The nanobody covers a patch of a bacterial GP-PDE domain-containing protein where two helical stretches, one rich in alanine, lie among loops bearing histidines and acidic residues. Much of this surface consists of small side chains and accessible backbone. All structures and binding changes described here come from computational prediction, and none has been measured.

Target sequence: MALPRVDLPRLMAHRGLSAHAPENTLAAIRAAHAAGFEWVELDVQLLGDGTPVIWHDPGMRRCSDGRGKLSKLRLEQAREFDVGAWFADGFRGERMATLDETLAVMAELGMGLNLELKVARGRDPEALAESAIPRLLEALPYERRLVSSFSPAALEHSRSLADASSLALGVLCESLPRGWQAQVDAIQAYSIHCDWKRLKEKRARQISEAGIALLCYTANDPLAFKSRWDWGVAGVISDDPGRFIAAGISQQ

Starting nanobody sequence: QVQLVESGGGSVQAGGSLRLSCAASGRTFDIMWLAWFRQAPGKERENVAVINWILGITYYAESVKGRFTISRDNAKNTVYLQMNSLKPEDTAVYYCAALEGRRPDDIGPDDFDYWGQGTQVTVSS

The two are predicted to dock like this:
């Protein structure tokens, strides 16, 4: 039997609508929804106390007024930081979102989530999956959830927690390695997510012909990307997906 | 059903200005994006400017950046295209189009859900 269909769109907002709101925040998710996008990609990591939070970097500096590493913070400390003002004054007061808060908003809005298990150097990929996967399964239906990672260990553990009929997994890579089919087979991956600039036509067609959904990140230039649609790419993960609307690509 | 009616077209000398209006009526609350397209004789229809109905985020074709401004008047359900520093190359039929959100489909100019009938803009040298 074929696996159930995930309702993947052509256009997915990278870390929320991150060209127009601070990345990986509730504000960025709400902005994506308000702009008419149905799916976001978000990064999840654990704080030092084990709380799953939506955050890309191993530290606080780039996207907040805070300092230090996530691995050294408790939730109450992390929530003291402003994670919006770095982007624009209108977002002052934004707080780091927990996975639980994020999933509640996603469910309220009926949105789809590509949740990246972000494994920073030295961090435990299995602990991250143990924390994130049960929460995701409880909050969103199959057709509105996808888990992706660069970490084979995170993906393997995620599969041990939920079979392929319960959870779609995506393999993240920069360039598609020659052994890609073995990786896909080992975890029964639904999708492959790769750097659009490193994608070659032959490889894209091979993936599409194998029935694997191919997504590309981070695609922000619809003209430069245009030929990849013909190669069988199913969708893009973009900081500014409205540029694709302007170029005539709908998220339908 | 949404209906779109363009107005404000006409003839103008190069360097002049025109303002196009697009009045939306009917069930407009599902519209997420409004756009202006144009089609010159013998050419494909091309996007000129796009505005997000809710957030007001705008995008412009490179050929019109700095000269054209898209805007919306919420009270009138109307979208405008202010066209300044007009060039003969801007001569075309201009169309207003609307896209309902939450539709993960391929799109070209024909994939917008609703279209106006068009208004002619002629720029003489």
């Amino acid at each position: 039997m074929a696996l159930p269909r995930v309702d993947l769109p052509r256009l997915m907002a990278h870390r929320g609508l991150s060209a127009h709101a601070p990345e990986n925040t509730l504000a960025a998710i709400r902005a994506a929804h308000a702009a008419g996008f149905e799916w976001v990609e978000l990064d999840v990591q654990l704080l030092g106390d084990g709380t799953p939070v939506i955050w890309h970097d191993p530290g606080m500096r780039r996207c907040s007024d805070g300092r230090g590493k996530l691995s050294k913070l408790r939730l109450e400390q992390a929530r003291e930081f402003d994670v919006g003002a770095w982007f624009a004054d209108g977002f002052r007061g934004e707080r780091m979102a927990t996975l639980d808060e994020t999933l509640a908003v996603m469910a309220e809005l009926g949105m789809g989530l590509n949740l990246e298990l972000k494994v920073a150097r030295g961090r435990d990929p299995e602990a991250l999956a143990e924390s994130a996967i049960p929460r995701l399964l409880e909050a969103l239906p199959y057709e509105r959830r996808l888990v992706s990672s660069f970490s084979p260990a995170a993906l393997e553990h995620s599969r041990s927690l939920a079979d392929a009929s319960s959870l779609a997994l995506g393999v993240l890579c920069e360039s598609l390695p020659r052994g890609w089919q073995a990786q896909v087979d080992a975890i029964q991956a639904y999708s492959i997510h790769c750097d659009w600039k490193r994608l070659k036509e032959k490889r894209a067609r091979q993936i599409s012909e194998a029935g694997i959904a191919l997504l590309c990140y981070t695609a922000n230039d619809p003209l430069a990307f245009k030929s990849r649609w013909d190669w069988g790419v199913a969708g893009v993960i973009s900081d500014d997906p409205g540029r694709f609307i302007a170029a005539g690509i709908s998220q339908q | 059903q949404v209906q779109l009616v363009e107005s404000g077209g006409g003839s103008v000398q190069a360097g002049g200005s025109l303002r196009l209006s697009c009045a939306a009526s009917g069930r407009t609350f599902d519209i997420m994006w409004l756009a202006w397209f144009r089609q010159a004789p013998g050419k494909e229809r091309e996007n000129v400017a796009v505005i997000n109905w809710i957030l007001g985020i705008t995008y412009y074709a490179e050929s019109v950046k700095g000269r054209f401004t898209i805007s919306r008047d919420n009270a009138k359900n109307t979208v405008y295209l202010q066209m300044n520093s007009l060039k003969p190359e801007d001569t075309a039929v201009y169309y207003c189009a609307a896209l309902e959100g939450r539709r993960p489909d391929d799109i070209g100019p024909d994939d917008f859900d609703y279209w106006g009938q068009g208004t002619q803009v002629t720029v003489s040298s």

Numbering is sequential along each chain, with no antibody scheme applied. At the start, the binder's M32, W33, N52, I54 and L55 gather around target residues A31 to F37, with W33 also reaching G242 and I245 on the other helix. Binder V50, Y59 and L99 rest on that second helix, I57 meets target H20, and CDR3 extends toward both ends of the target chain.

The first design carries L55W, and predicted affinity decreases sharply. In CDR2, L55 lies against target A31, A34 and A35, whereas the tryptophan variant cannot be placed reliably on the target. Alanine methyl groups form a shallow surface that suits an aliphatic side chain, and an indole is probably too bulky for the space.

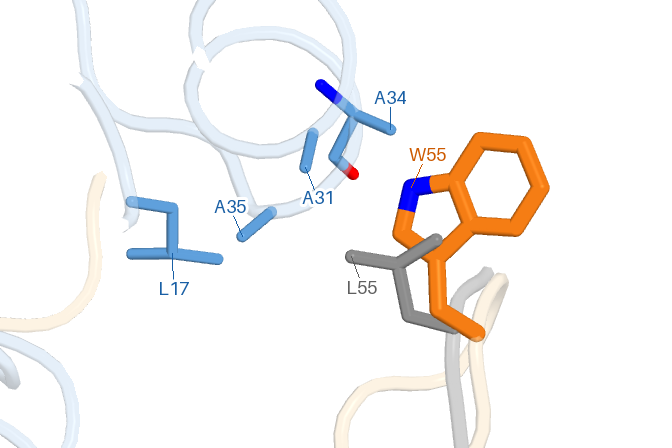
L55W laid onto the earlier pose, with the old side chain gray, the new one orange, and target L17, A31, A34 and A35 blue. These views use one predicted model apiece and draw its polar contacts as dashes; the text follows the consensus of the predictions, so the two can differ.

With M32Y, V50Y and I57N together, computed binding goes far down. The original residues touch target G36, A246 and H20, respectively, and the variant has no dependable binding arrangement. Tyrosines may crowd the close approach to glycine and alanine, while asparagine gives up nonpolar surface, but the loss cannot be assigned to any one mutation.

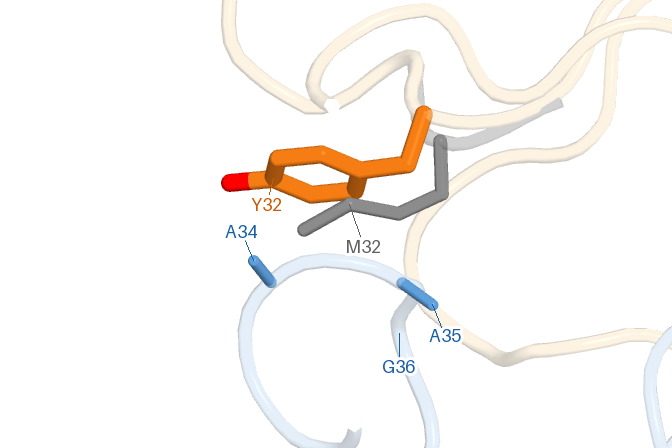
M32Y overlaid on the earlier pose, beside target A34, A35 and G36.

M32F alone lowers predicted affinity. The CDR1 methionine rests on target G36, and with phenylalanine the position of the binder becomes uncertain. Glycine offers only backbone to lean on, which a flexible methionine may follow more easily than a rigid ring.

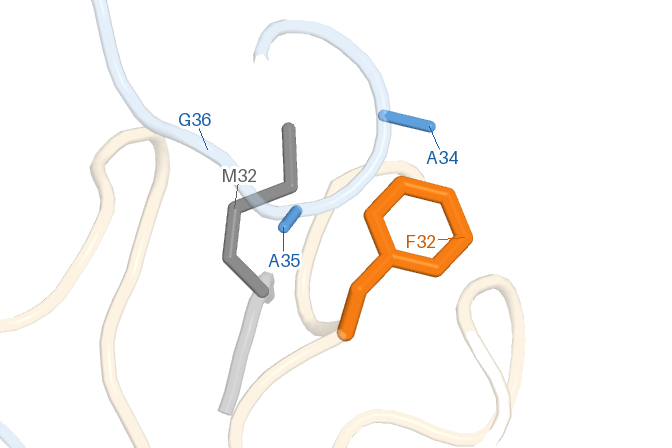
M32F on the earlier pose, with target A34, A35 and G36.

The next design makes I57Q, and computed binding drops steeply. Isoleucine in this CDR2 position sits against target H20; the glutamine variant yields no trustworthy complex. A histidine ring can accept nonpolar packing, and a flexible amide is probably a poor substitute here, which would also fit the earlier design containing I57N.

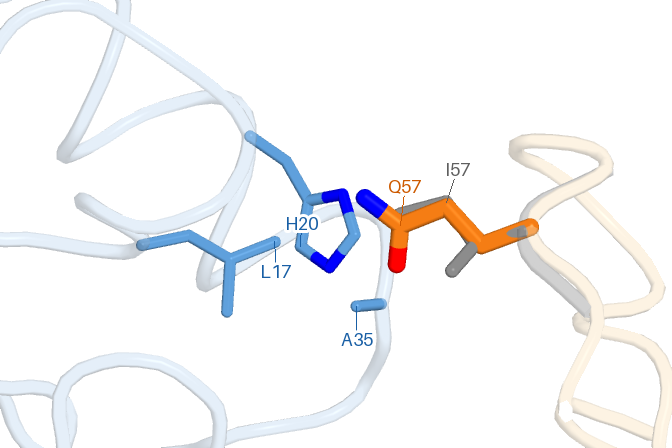
I57Q superimposed on the earlier pose near target L17, H20 and A35.

Y59M brings a large decrease in predicted affinity. The CDR2 tyrosine hydrogen bonds to target H20 and D240 while lying against D240, G242, R243 and A246. With methionine, no convincing pose emerges. Methionine remains hydrophobic but has neither the flat ring nor the hydroxyl, so it probably cannot link the helix to the neighboring loops as tyrosine does.

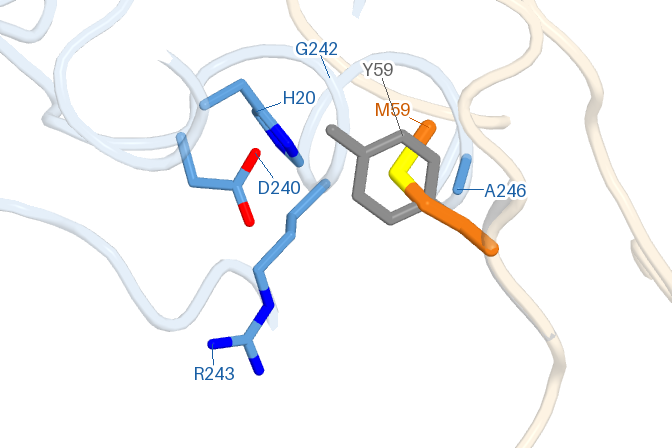
Y59M on the earlier pose, among target H20, D240, G242, R243 and A246.

Pairing N52S with G108R sends computed binding far down. N52 in CDR2 hydrogen bonds to the backbone of target A35, and G108 in CDR3 only grazes target G248. The variant's placement is too uncertain to show new contacts. Serine may be too short to reach, or arginine may not fit where glycine was; this design cannot separate the two.

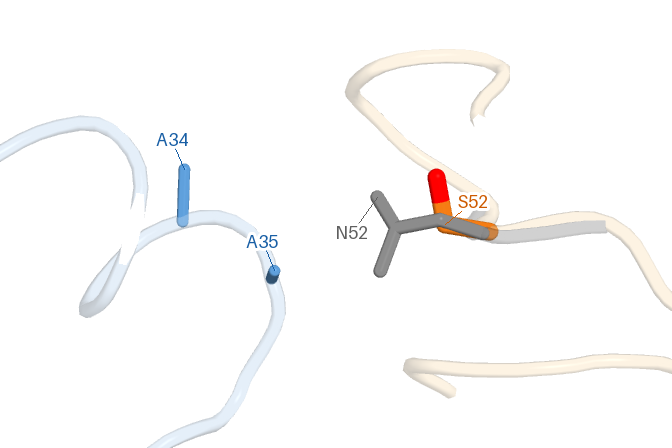
N52S laid over the earlier pose, next to target A34 and A35.

Predicted affinity also falls greatly with Y59F and G101L. Phenylalanine lacks the hydroxyl that Y59 offers to target H20 and D240, and leucine adds bulk where G101 in CDR3 brushes target G36. No reliable complex results. The missing hydroxyl is a plausible cause, though the leucine may contribute.

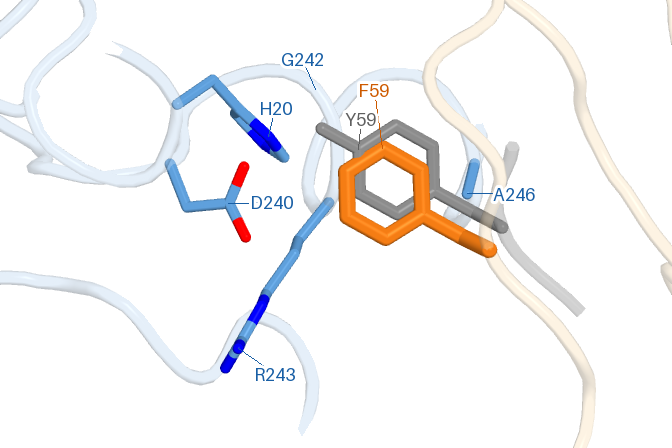
Y59F with target H20, D240, G242, R243 and A246.

P104R, in CDR3, increases predicted affinity greatly. Proline lies against target P9 and Q251, yet the arginine has no consistent partner on the target. Nearby, binder R102 gains a hydrogen bond to the backbone of target H33. Removing proline's constraint may let the loop settle more favorably, since the arginine's own contacts do not explain the gain. This becomes the best design so far, and P104R is carried forward.

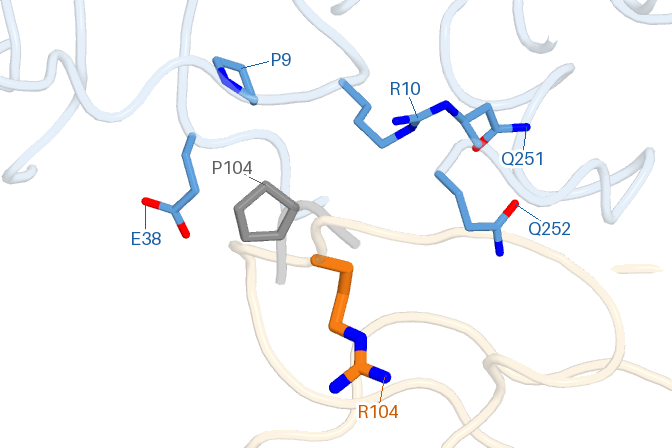
P104R with target P9, R10, E38, Q251 and Q252.

On that background, M32I makes computed binding go down. Methionine's packing against target G36 gives way to glancing contact with A35 and G36. Isoleucine is shorter and branches near the backbone. Taken with M32F, this suggests that the position needs reach and flexibility as well as hydrophobicity.

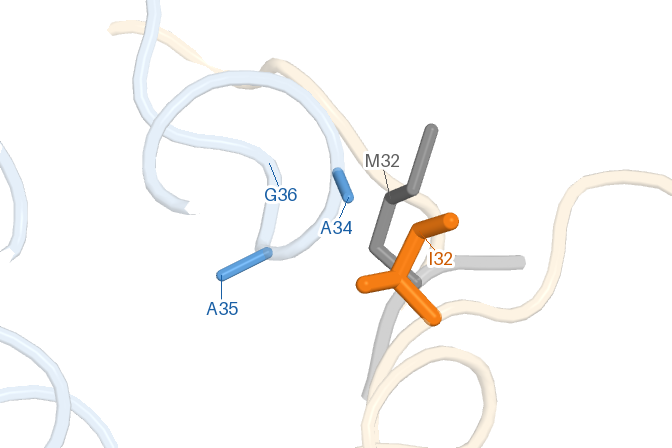
M32I beside target A34, A35 and G36.

A design combining L55F and L99T shows a steep decrease in predicted affinity. L55 covers target A31, A34 and A35, and L99 in CDR3 meets target I245; after the change, the binder has no well-defined placement. An aromatic residue at 55 recalls L55W, but the smaller, more polar threonine could also weaken packing on I245.

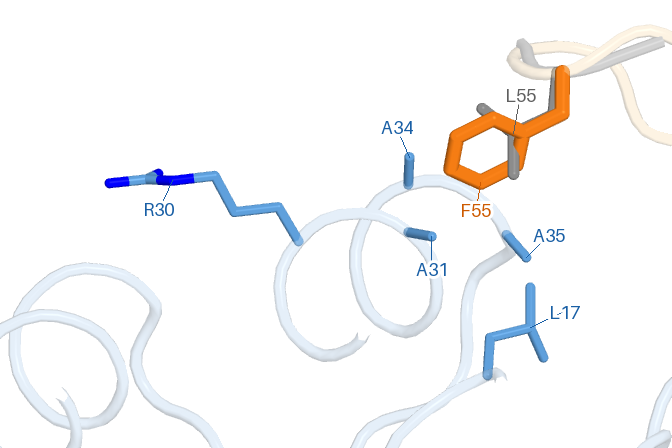
L55F set on the earlier pose, with target L17, R30, A31, A34 and A35.

E100N, G101P and D111N come together in CDR3, and computed binding goes up. Position 100 has no persistent target contact before or after. P101 rests against target G36 and Q251, where glycine only skimmed G36. N111 hydrogen bonds to the backbone of target G248 and lies against G248 and S250, whereas aspartate had no steady partner. Proline may stiffen the loop, and asparagine can donate a hydrogen bond to a backbone carbonyl, which a charged aspartate cannot. Binder N52 loses its hydrogen bond to target A35 along the way. The individual contributions are unresolved, and all three mutations join the best design so far.

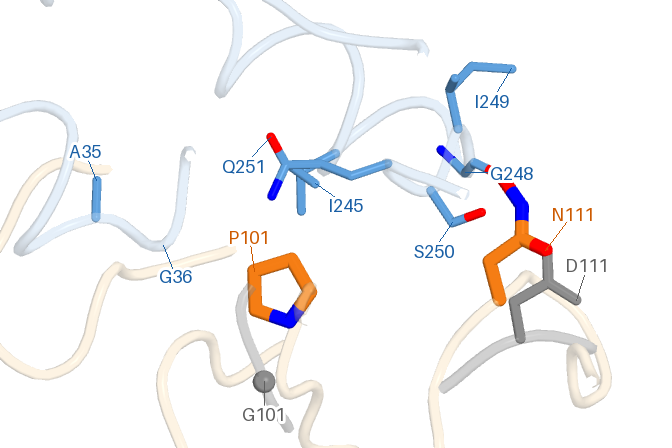
G101P and D111N, with the old binder laid onto the new pose, near target G36, G248, S250 and Q251.

R104L, D106I and N111D leave predicted affinity about level. The pose shifts: L104 forms a backbone-to-backbone hydrogen bond with target G36 and contacts G36, F37 and I245. I106 trades aspartate's faint touch on target Q252 for packing on R10, L11 and W229, with its backbone bonding to R10. Binder R103, D105 and I107 pick up target E38, R10 and I245, respectively. Against this, position 111 disengages and binder W33 loses its packing on target F37, G242 and I245. The gains and losses appear to cancel, and the mutations are not kept.

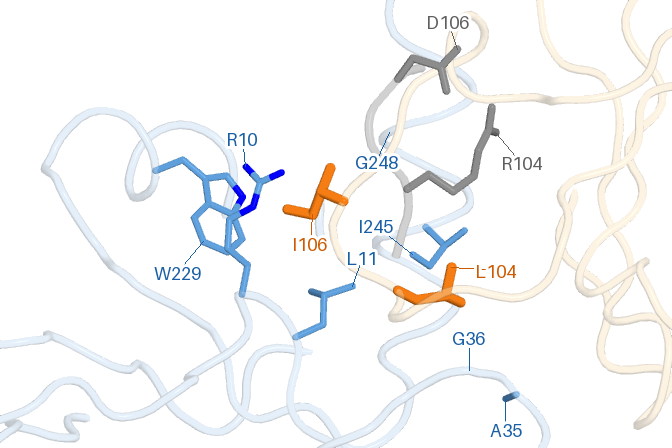
D106I and R104L, with the old binder on the new pose, near target R10, L11, G36, W229 and I245.

With Y59D, computed binding goes down sharply. Tyrosine's bonds to target H20 and D240 and its packing along the helix give way to an unresolved pose. Aspartate would put a negative charge near D240, although the feature shared by every replacement tried here is loss of the phenolic hydroxyl.

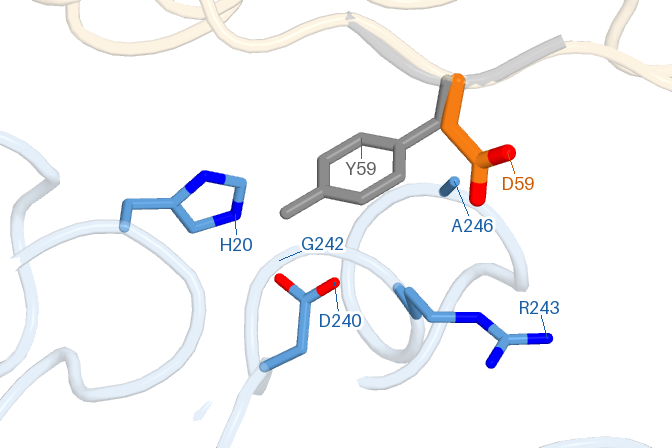
Y59D among target H20, D240, G242, R243 and A246.

N52T causes a large fall in predicted affinity. Asparagine rests on target A35, while threonine contacts and hydrogen bonds to target E138 in a different pose altogether. The best design so far already lacks the N52 hydrogen bond to A35, so losing that bond is not the explanation. The branched threonine may instead fit poorly in the original arrangement.

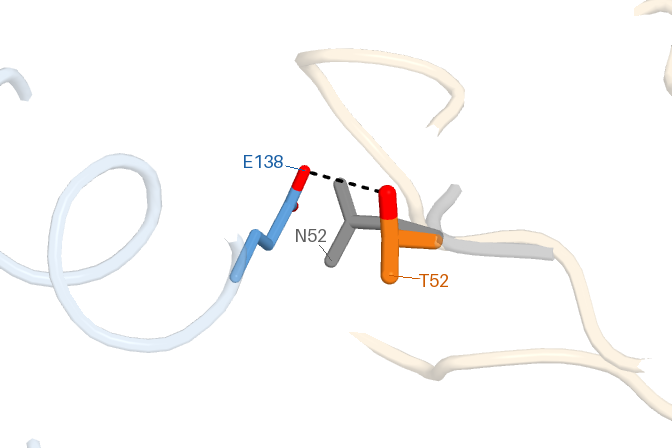
N52T beside target E138, with the old binder laid onto the new pose.

I107R and F112W, both in CDR3, raise predicted affinity. Neither isoleucine nor arginine at 107 holds a target contact, and tryptophan at 112 grazes target I245 just as phenylalanine does. The new interaction is elsewhere, a salt bridge between binder R104 and target E38. An indirect effect on loop shape is plausible, but neither mutation can be singled out. Both are carried forward.

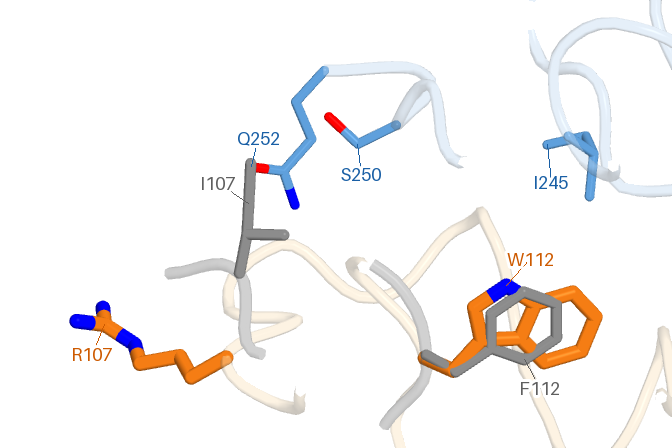
F112W and I107R with target I245, S250 and Q252.

Computed binding is essentially unchanged by L55I. Isoleucine keeps target A35 but gives up A31 and A34. Meanwhile, binder N52 regains its packing and backbone hydrogen bond with A35, and binder I54 meets A34. The neighbors seem to compensate for an aliphatic residue of the same size. The best design so far retains leucine.

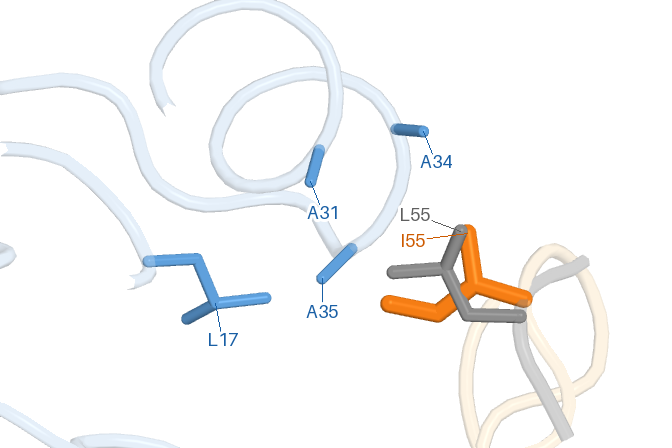
L55I with target L17, A31, A34 and A35.

With I57Y and D110Q, predicted affinity decreases greatly. Y57 keeps the contact with target H20 and adds L17, while Q110 turns a slight touch on target G248 into a backbone-to-backbone hydrogen bond. Binder N52 gains packing on A35, but binder N111 loses its bond to G248 and its contact with S250. That loss or the tyrosine's bulk may be responsible, though the contacts do not clearly account for so large a drop. Neither mutation is kept.

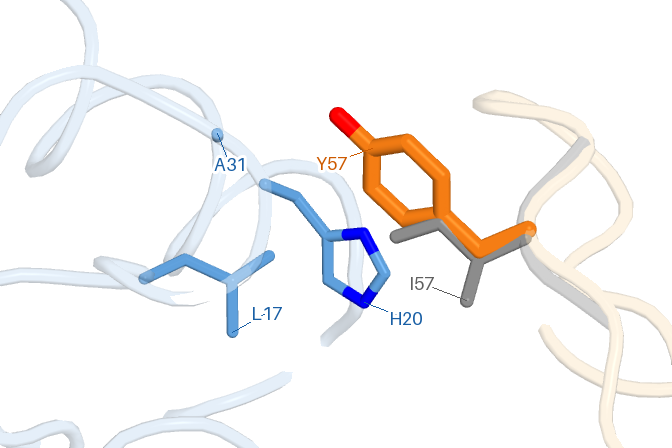
I57Y beside target L17, H20 and A31.

The best design overall carries E100N, G101P, P104R, I107R, D111N and F112W, all in CDR3. Its predicted affinity is far above that of the starting nanobody, and its interface is modelled with confidence.

Final sequence: QVQLVESGGGSVQAGGSLRLSCAASGRTFDIMWLAWFRQAPGKERENVAVINWILGITYYAESVKGRFTISRDNAKNTVYLQMNSLKPEDTAVYYCAALNPRRRDDRGPDNWDYWGQGTQVTVSS

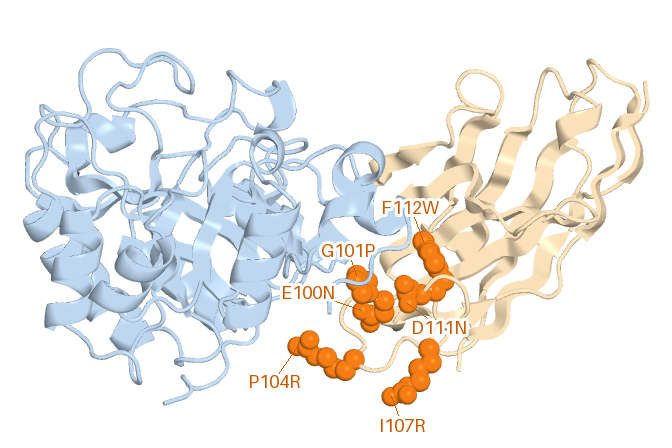
The whole final complex, with the target pale blue, the binder pale orange, and side chains that differ from the start as orange spheres.

The predictions favor a binder that preserves a close fit over the target's small helical residues. Binder W33 bonds to the backbone of target A35 and covers F37, G242 and I245, while Y59 supplies a ring for the helix and a hydroxyl for target D240. Around them, the preferred binder residues are a flexible methionine at 32, asparagine at 52, leucine or isoleucine at 55, and isoleucine at 57. V50 and L99 provide aliphatic packing on target A246 and I245, though neither is varied alone, and W33 is never varied.

In CDR3, the predictions favor R102 against target H33, arginine in place of proline at 104 within reach of target E38, and the combination that puts P101 against target G36 and N111 against the backbone of G248. R107 and W112 are favored as a pair despite little direct contact. They disfavor replacing Y59, putting aromatic rings at 32 or 55, and placing a polar amide at 57. New contacts are best weighed against those they displace, since adding them does not by itself raise computed binding.